Nanobody variants against a Clostridiaceae DnaA N-terminal domain-containing protein

Target, a DnaA N-terminal domain-containing protein from Clostridiaceae: MDFYTESLLNIPEEISEVPFTKMEERIKEELKEDFMKLKERVGEKYFEKYFNSLIRINKHEKDLLIITSSESYRSIIMREFFNHIKEVFNVNNIIIAKQ

Starting nanobody, numbered sequentially along the chain: EVQLVESGGGLVQPGGSLRLSCAASGFTISRYSMGWFRQAPGQEREFVAAILGSSGSTDYSDSAEGRFTISRDNAKNTVYLQMNSLKPEDTGVYFCARLESSGGNVAEDVWGQGTQVTVSS

Predicted structure:
Amino acid sequence: MDFYTESLLNIPEEISEVPFTKMEERIKEELKEDFMKLKERVGEKYFEKYFNSLIRINKHEKDLLIITSSESYRSIIMREFFNHIKEVFNVNNIIIAKQ
Amino acid sequence: EVQLVESGGGLVQPGGSLRLSCAASGFTISRYSMGWFRQAPGQEREFVAAILGSSGSTDYSDSAEGRFTISRDNAKNTVYLQMNSLKPEDTGVYFCARLESSGGNVAEDVWGQGTQVTVSS
């Protein structure tokens, strides 16, 4: 185990482009049920475009942090999907930033 | 006038530590979510850490988790980023930002000018 772990940790950091993994494949387990409920609420097309493209989504009590890579997606998420997100994740505040 | 001024960057050897400061003026940091982002040359700016609104909950990128700690001192109106176990991959300009929350207008976050962190042997 230690050799495999150390070998993986020694992977060079000079990768100029890291392959993107869609959010539903890497979201924390405690949020996955809610994330899939959001897919049902907004439909697969919008879910793939606006939510599977997220850089980060994490919940802290009643706060939800969302990081996206596109200002237009940030705007659309806050304008069109705010209430769906708030209800599905049971949060009071959504903090959304463009990276 | 709303301003964020970062400081505390510098040159450090791998494995070393630095503490970044972000002094805020023109607003009260405890009412807002605050974040640290970083940008290496030729790369897009990336999220590092956030401290959320009045709750004070913290959030970290995968690369920062376990090594960096965001905190705030409300009396000094200052946000900190304690960076431990630094790696060459942490090299970049570190920006402090005030983040907008739900219910506000779609507007740009407030950003500082940045402070350079260089991790090199």
């Amino acid at each position: 185990m230690d050799f495999y772990t150390e070998s993986l940790l020694n992977i060079p950091e000079e990768i100029s482009e890291v392959p993107f993994t869609k959010m539903e494949e890497r979201i924390k387990e405690e949020l996955k049920e809610d994330f899939m409920k959001l897919k049902e609420r907004v439909g697969e097309k919008y879910f793939e475009k606006y939510f599977n493209s997220l850089i980060r989504i994490n919940k802290h009590e009643k706060d939800l942090l969302i990081i996206t890579s596109s200002e237009s997606y940030r705007s659309i998420i806050m304008r069109e999907f705010f209430n769906h997100i708030k209800e599905v994740f049971n949060v009071n505040n959504i903090i959304i930033a463009k990276q | 006038e709303v301003q964020l001024v970062e400081s505390g960057g510098g040159l450090v050897q791998p494995g070393g530590s630095l503490r970044l400061s972000c002094a805020a003026s023109g607003f009260t940091i405890s009412r807002y979510s605050m974040g640290w982002f970083r940008q290496a040359p030729g790369q897009e700016r990336e999220f590092v850490a956030a401290i959320l609104g009045s709750s004070g909950s913290t959030d970290y990128s995968d690369s920062a988790e376990g090594r960096f700690t965001i905190s705030r001192d409300n009396a000094k109106n200052t946000v900190y980023l304690q960076m431990n176990s630094l790696k060459p991959e942490d090299t970049g300009v570190y920006f402090c930002a005030r983040l907008e929350s739900s219910g506000g207008n779609v507007a740009e976050d407030v950003w500082g000018q940045g402070t350079q962190v260089t991790v090199s042997s």

All structures and outcomes here were computed, and none was measured.

1. S33D+A50L was predicted to fall far short of the starting design, which was kept. Binder S33 in CDR1 had rested against target I95, and A50 in CDR2 had grazed target L65. The variant could not be placed reliably on the target. A charge beside these nonpolar residues, added bulk, or both may have been responsible.

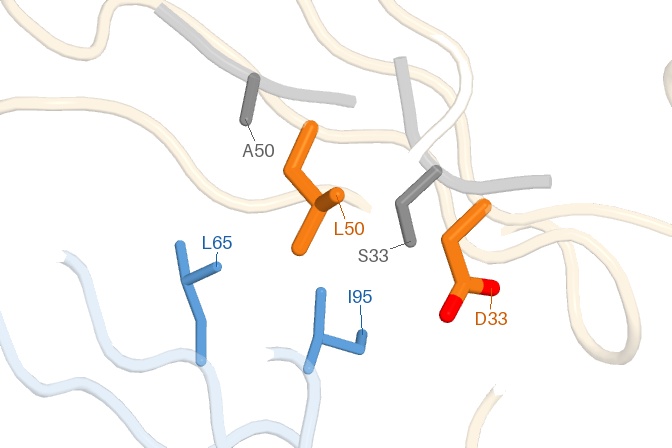
S33D+A50L with target L65 and I95, showing old side chains in gray, new ones in orange and target residues in blue. In every panel, a dashed line is a polar contact in that particular model; some don't hold up in repeat predictions, and the text doesn't count them.

2. There was reason to expect that T58S+G103S made binding stronger, and it became the best design so far. Binder position 58 in CDR2 still only brushed target H60, while position 103 in CDR3 lost a faint contact with target F82. Binder E100 gained a backbone-to-backbone hydrogen bond with target I96, suggesting an indirect benefit that could not be assigned to either replacement.

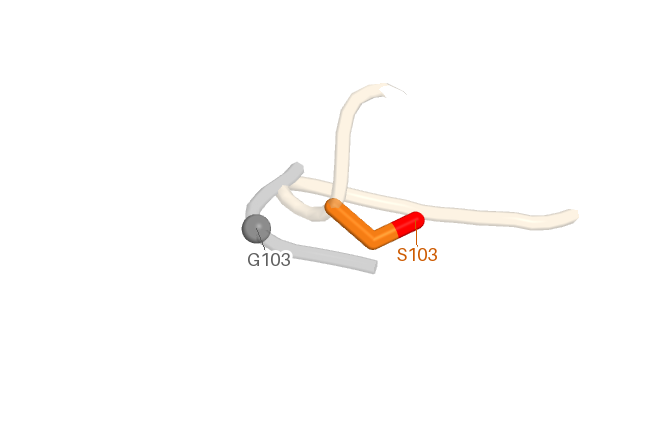
G103S, with no target residue near enough to be drawn.

3. If E100Q+V106I were made, predicted binding would probably be about unchanged, and the pair was not kept. In CDR3, Q100 preserved the backbone bond to target I96 and also lay against that residue, so a neutral side chain of similar length seemed acceptable. Binder position 106 had no lasting target contact before or after.

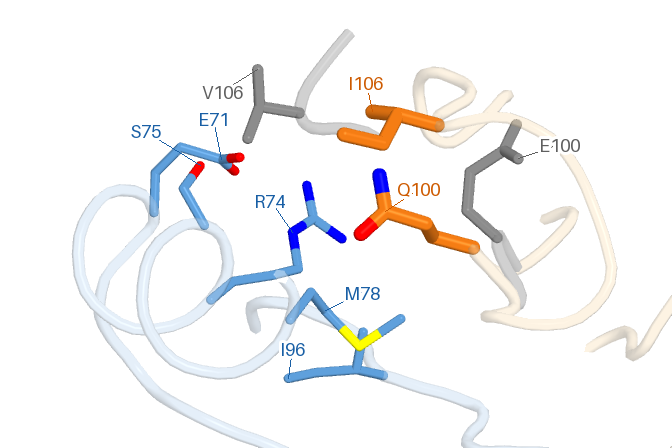
E100Q+V106I with target E71, R74, S75, M78 and I96.

4. As a variant of the best design so far, S58L+D59H was a far weaker predicted binder and was dropped. Binder S58 had only skimmed target H60, but D59 had formed a salt bridge with target R56, hydrogen-bonded to N58 and H60, and touched L65. No dependable binding pose emerged, plausibly because histidine could not stand in for that carboxylate.

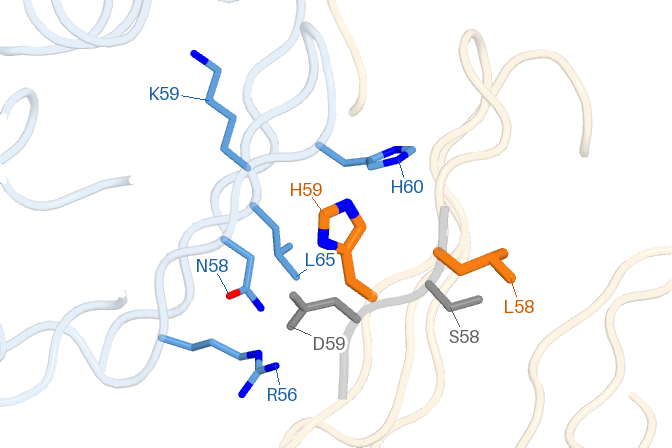
S58L+D59H with target R56, N58, K59, H60 and L65.

5. L52K+L99Y was computed to underperform the best design so far by a wide margin and was discarded. Binder L52 in CDR2 had sat against target H60, D63 and I95, and L99 in CDR3 also met target I95. The variant's placement was uncertain. Partly burying a lysine or fitting in a larger ring may have been costly.

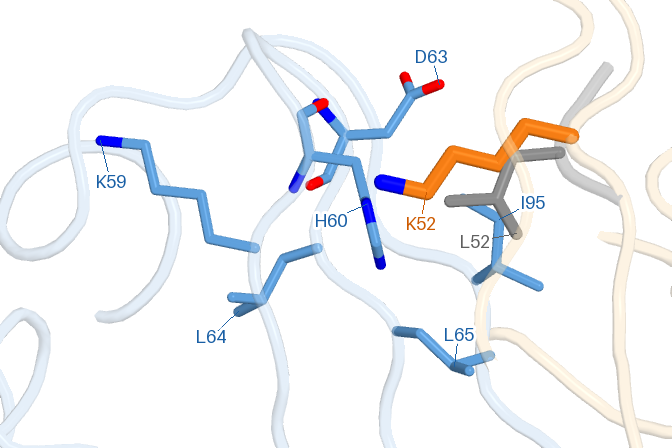
L52K, laid onto the earlier design's pose, with target residues including H60, D63, L65 and I95.

6. S58W+S102T was expected to make binding weaker and was not carried forward. The backbone of binder W58 hydrogen-bonded to target H60. In CDR3, T102 kept the serine's contact with target F82 and its hydrogen bonds to I94, and also reached M78. These added contacts did not explain the decline.

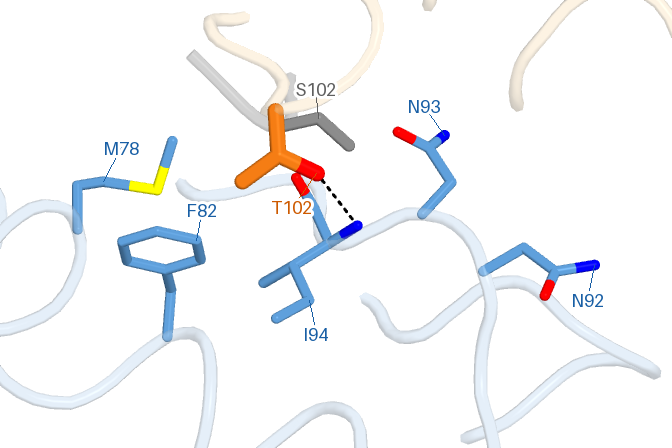
S102T with target M78, F82, N92, N93 and I94.

7. If S103G+D109E were made, predicted binding would probably be improved, and this became the best design so far. The restored G103 lightly touched target F82, N92 and N93. In CDR3, E109 kept the salt bridge to target R74, though it lay near the like-charged target E71. Framework residues F37, R45 and E46 gained contacts with target A97, K98 and Q99, respectively, while binder S102 lost its side-chain bond to target I94. The longer acid may have let the framework settle differently, but neither replacement was tested alone.

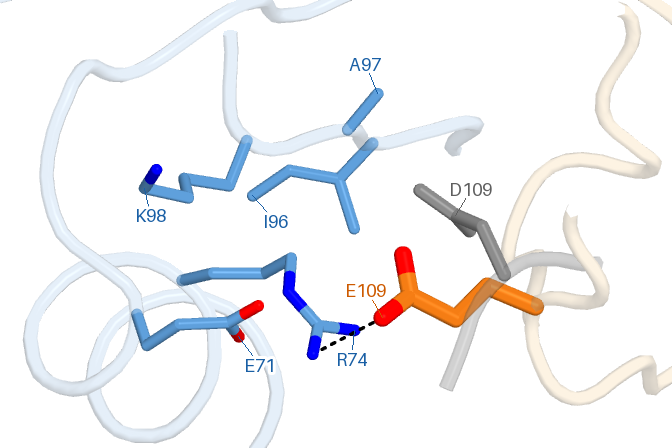
D109E with target E71, R74, I96, A97 and K98.

8. As a variant of the best design so far, L99V+G104Q was a far weaker binder in the prediction and was set aside. Binder V99 still met target I95 and added A97. In CDR3, Q104 touched target F82 but lost the glycine's backbone bonds to target N92 and N93. The framework contacts gained in design 7 also disappeared, suggesting a shift in how the binder sat.

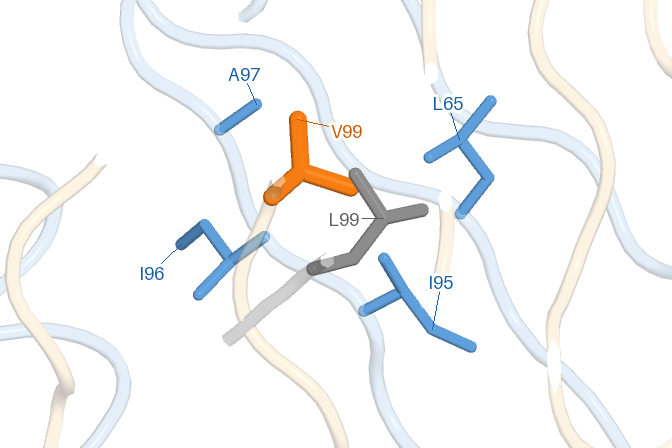
L99V with target L65, I95, I96 and A97.

9. S102I+E109T roughly matched the best design so far in predicted binding and was not adopted. Binder I102 kept the backbone bond to target I94 and lay against M78 as well as F82. Binder T109 gave up the salt bridge to target R74 and only grazed I96 and A97. Extra nonpolar contact may have offset the lost charge pair.

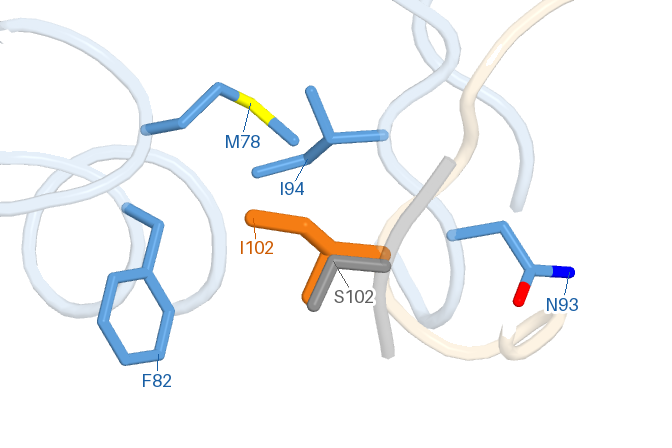
S102I with target M78, F82, N93 and I94.

10. There was reason to expect that E100F+G104L made binding weaker, and it was dropped. Binder E100 had by now formed a salt bridge with target R74. F100 exchanged this for contact with target M78 while holding on to I96. Binder L104 lost the backbone bonds to target N92 and N93. Either loss could have outweighed the new hydrogen bonds from binder S101 and S102.

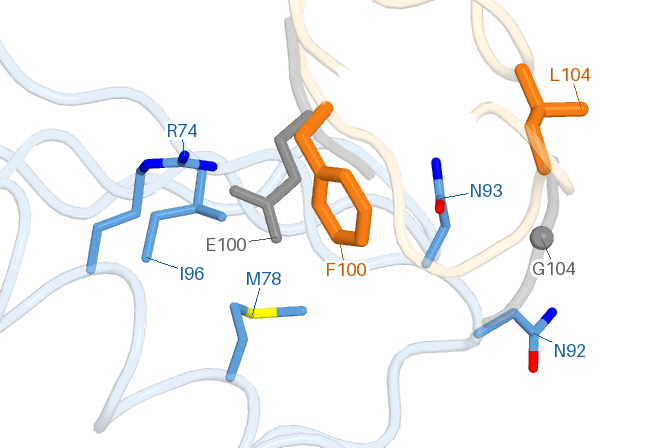
E100F+G104L with target R74, M78, N92, N93 and I96.

11. If S58G+E100G were made, modelled binding would probably be compromised, so the best design so far stood. Binder position 58 remained at the fringe of target H60. Binder G100 kept the backbone bond to target I96 but had no side chain to cover that residue or pair with R74. Flexibility from the glycines may also have carried a cost.

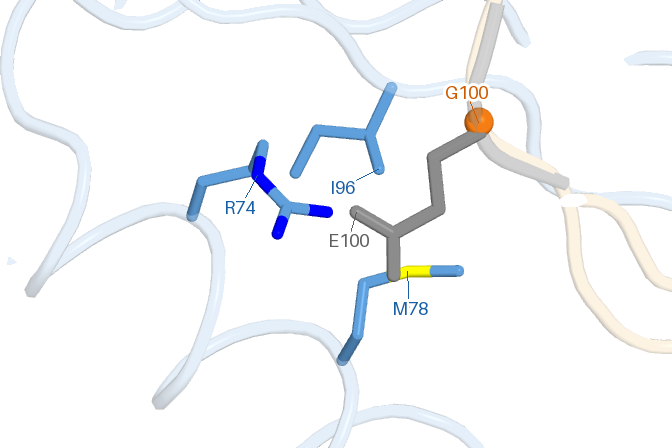
E100G with target R74, M78 and I96.

12. As a variant of the best design so far, D59N+E100D was predicted to bind far more weakly and was discarded. It yielded no trustworthy pose. Both replacements were chemically modest, but one removed the binder charge facing target R56 and the other shortened the acid reaching target R74, so both salt bridges may have suffered.

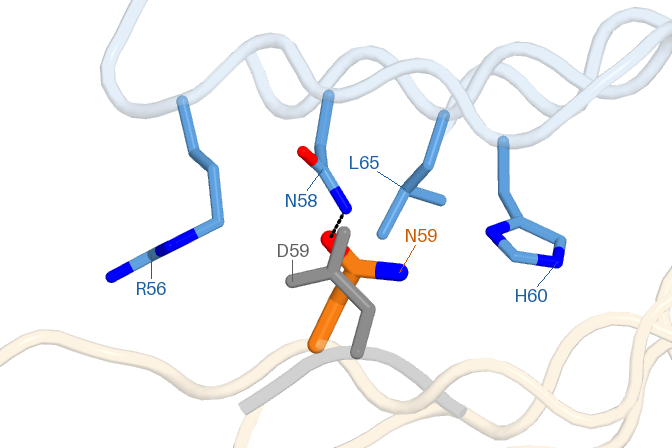
D59N with target R56, N58, H60 and L65.

13. S54R+E100A underperformed the best design so far in the prediction and was not kept. Position 54 in CDR2 had no stable target contact as serine or arginine. Binder A100 retained the backbone bond to target I96 but lost the side-chain contacts with I96 and R74. As in design 11, the backbone bond alone seemed insufficient.

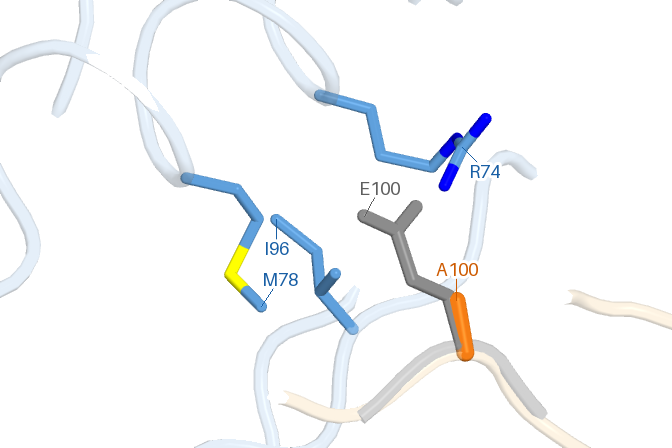
E100A with target R74, M78 and I96.

14. S55N+L99V was expected to make binding far weaker and was set aside. In CDR2, S55 had brushed target D63, and N55 only brushed H60, E61 and D63. Binder V99 again met target I95 and A97, and framework R45 and E46 again let go of target K98 and Q99. The resemblance to design 8 pointed to the shorter, beta-branched valine, although it was never tried alone.

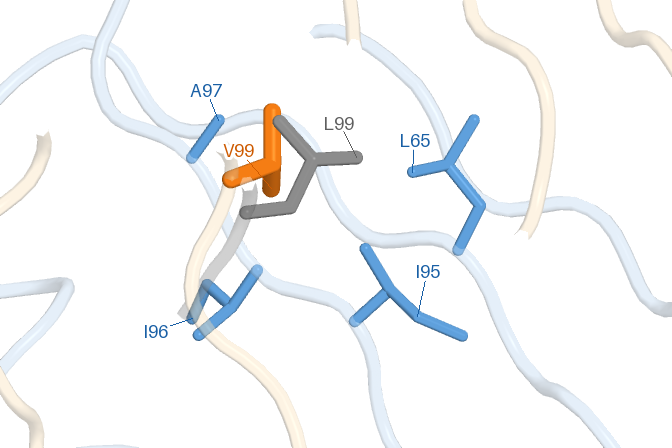
L99V with target L65, I95, I96 and A97.

15. If D59Y+S102R were made, predicted binding would probably suffer, and the pair was dropped. Binder Y59 still lay against target N58 and L65 but lost the salt bridge to R56 and the hydrogen bonds to N58 and H60. Binder R102 added contact with target M78 and a hydrogen bond to its backbone, apparently too little to compensate.

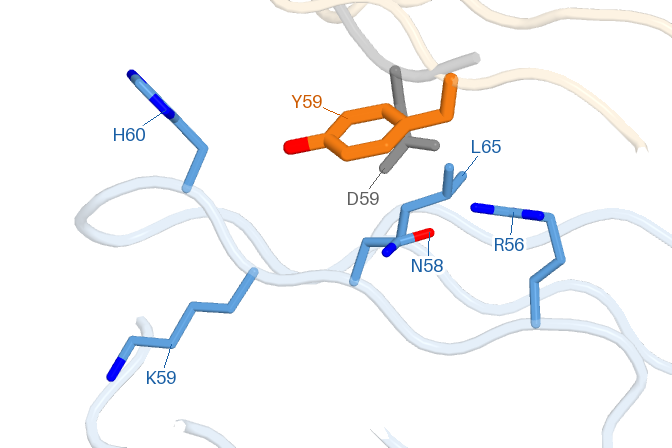
D59Y with target R56, N58, K59, H60 and L65.

16. As a variant of the best design so far, S102F+G104Q was computed to bind about equally well and was not adopted. Binder F102 kept the contacts with target F82 and I94 and extended to M78 and I96. Binder Q104 preserved the backbone bonds to target N92 and N93. Glutamine could thus apparently be accommodated there, adding to the suspicion of L99V in design 8.

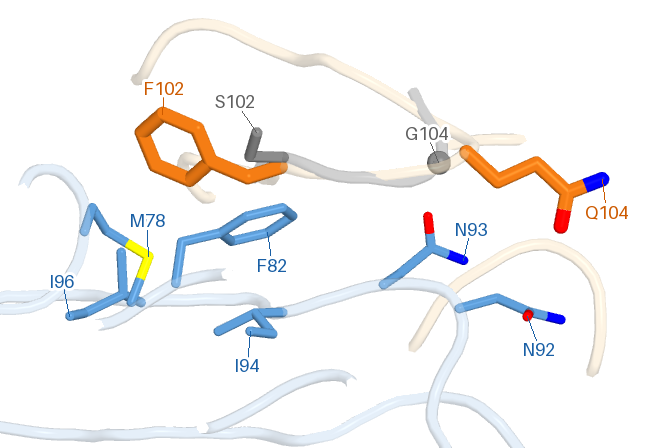
S102F+G104Q with target M78, F82, N92, N93, I94 and I96.

The best overall was design 7, which differed from the start by T58S+D109E and was predicted to bind far better: EVQLVESGGGLVQPGGSLRLSCAASGFTISRYSMGWFRQAPGQEREFVAAILGSSGSSDYSDSAEGRFTISRDNAKNTVYLQMNSLKPEDTGVYFCARLESSGGNVAEEVWGQGTQVTVSS

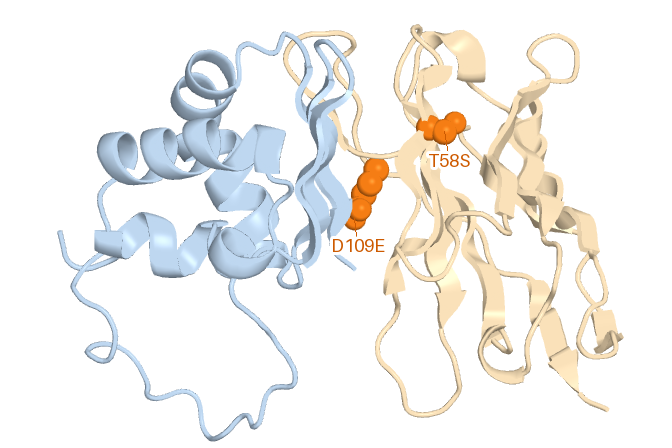
The whole final complex, with the target in pale blue, the binder in pale orange and the side chains that differ from the start as orange spheres.

The predictions favored a binder whose CDR3 backbone, at positions 100, 102 and 104, paired with target I96, I94 and N92, flanked by acids facing the target's arginines. This meant aspartate at binder 59 for target R56, N58 and H60, and glutamates at binder 100 and 109 for target R74, although designs with Q100 or T109 held level. They also favored leucine at binder 52 near target H60 and L65, leucine at binder 99 against target I95, and serine at binder 58. Framework F47, never varied, covered target R56, L65 and I67. Binder 102 accepted isoleucine or phenylalanine beside target M78 and F82, without a net gain.

The predictions argued against replacing binder D59, putting valine or tyrosine at 99, or placing a short or aromatic residue at 100. Designs with a new charge at binder 33 or 52, or a bulky residue at 50 or 58, also fared poorly. Because replacements always came in pairs, each of these preferences remained an inference.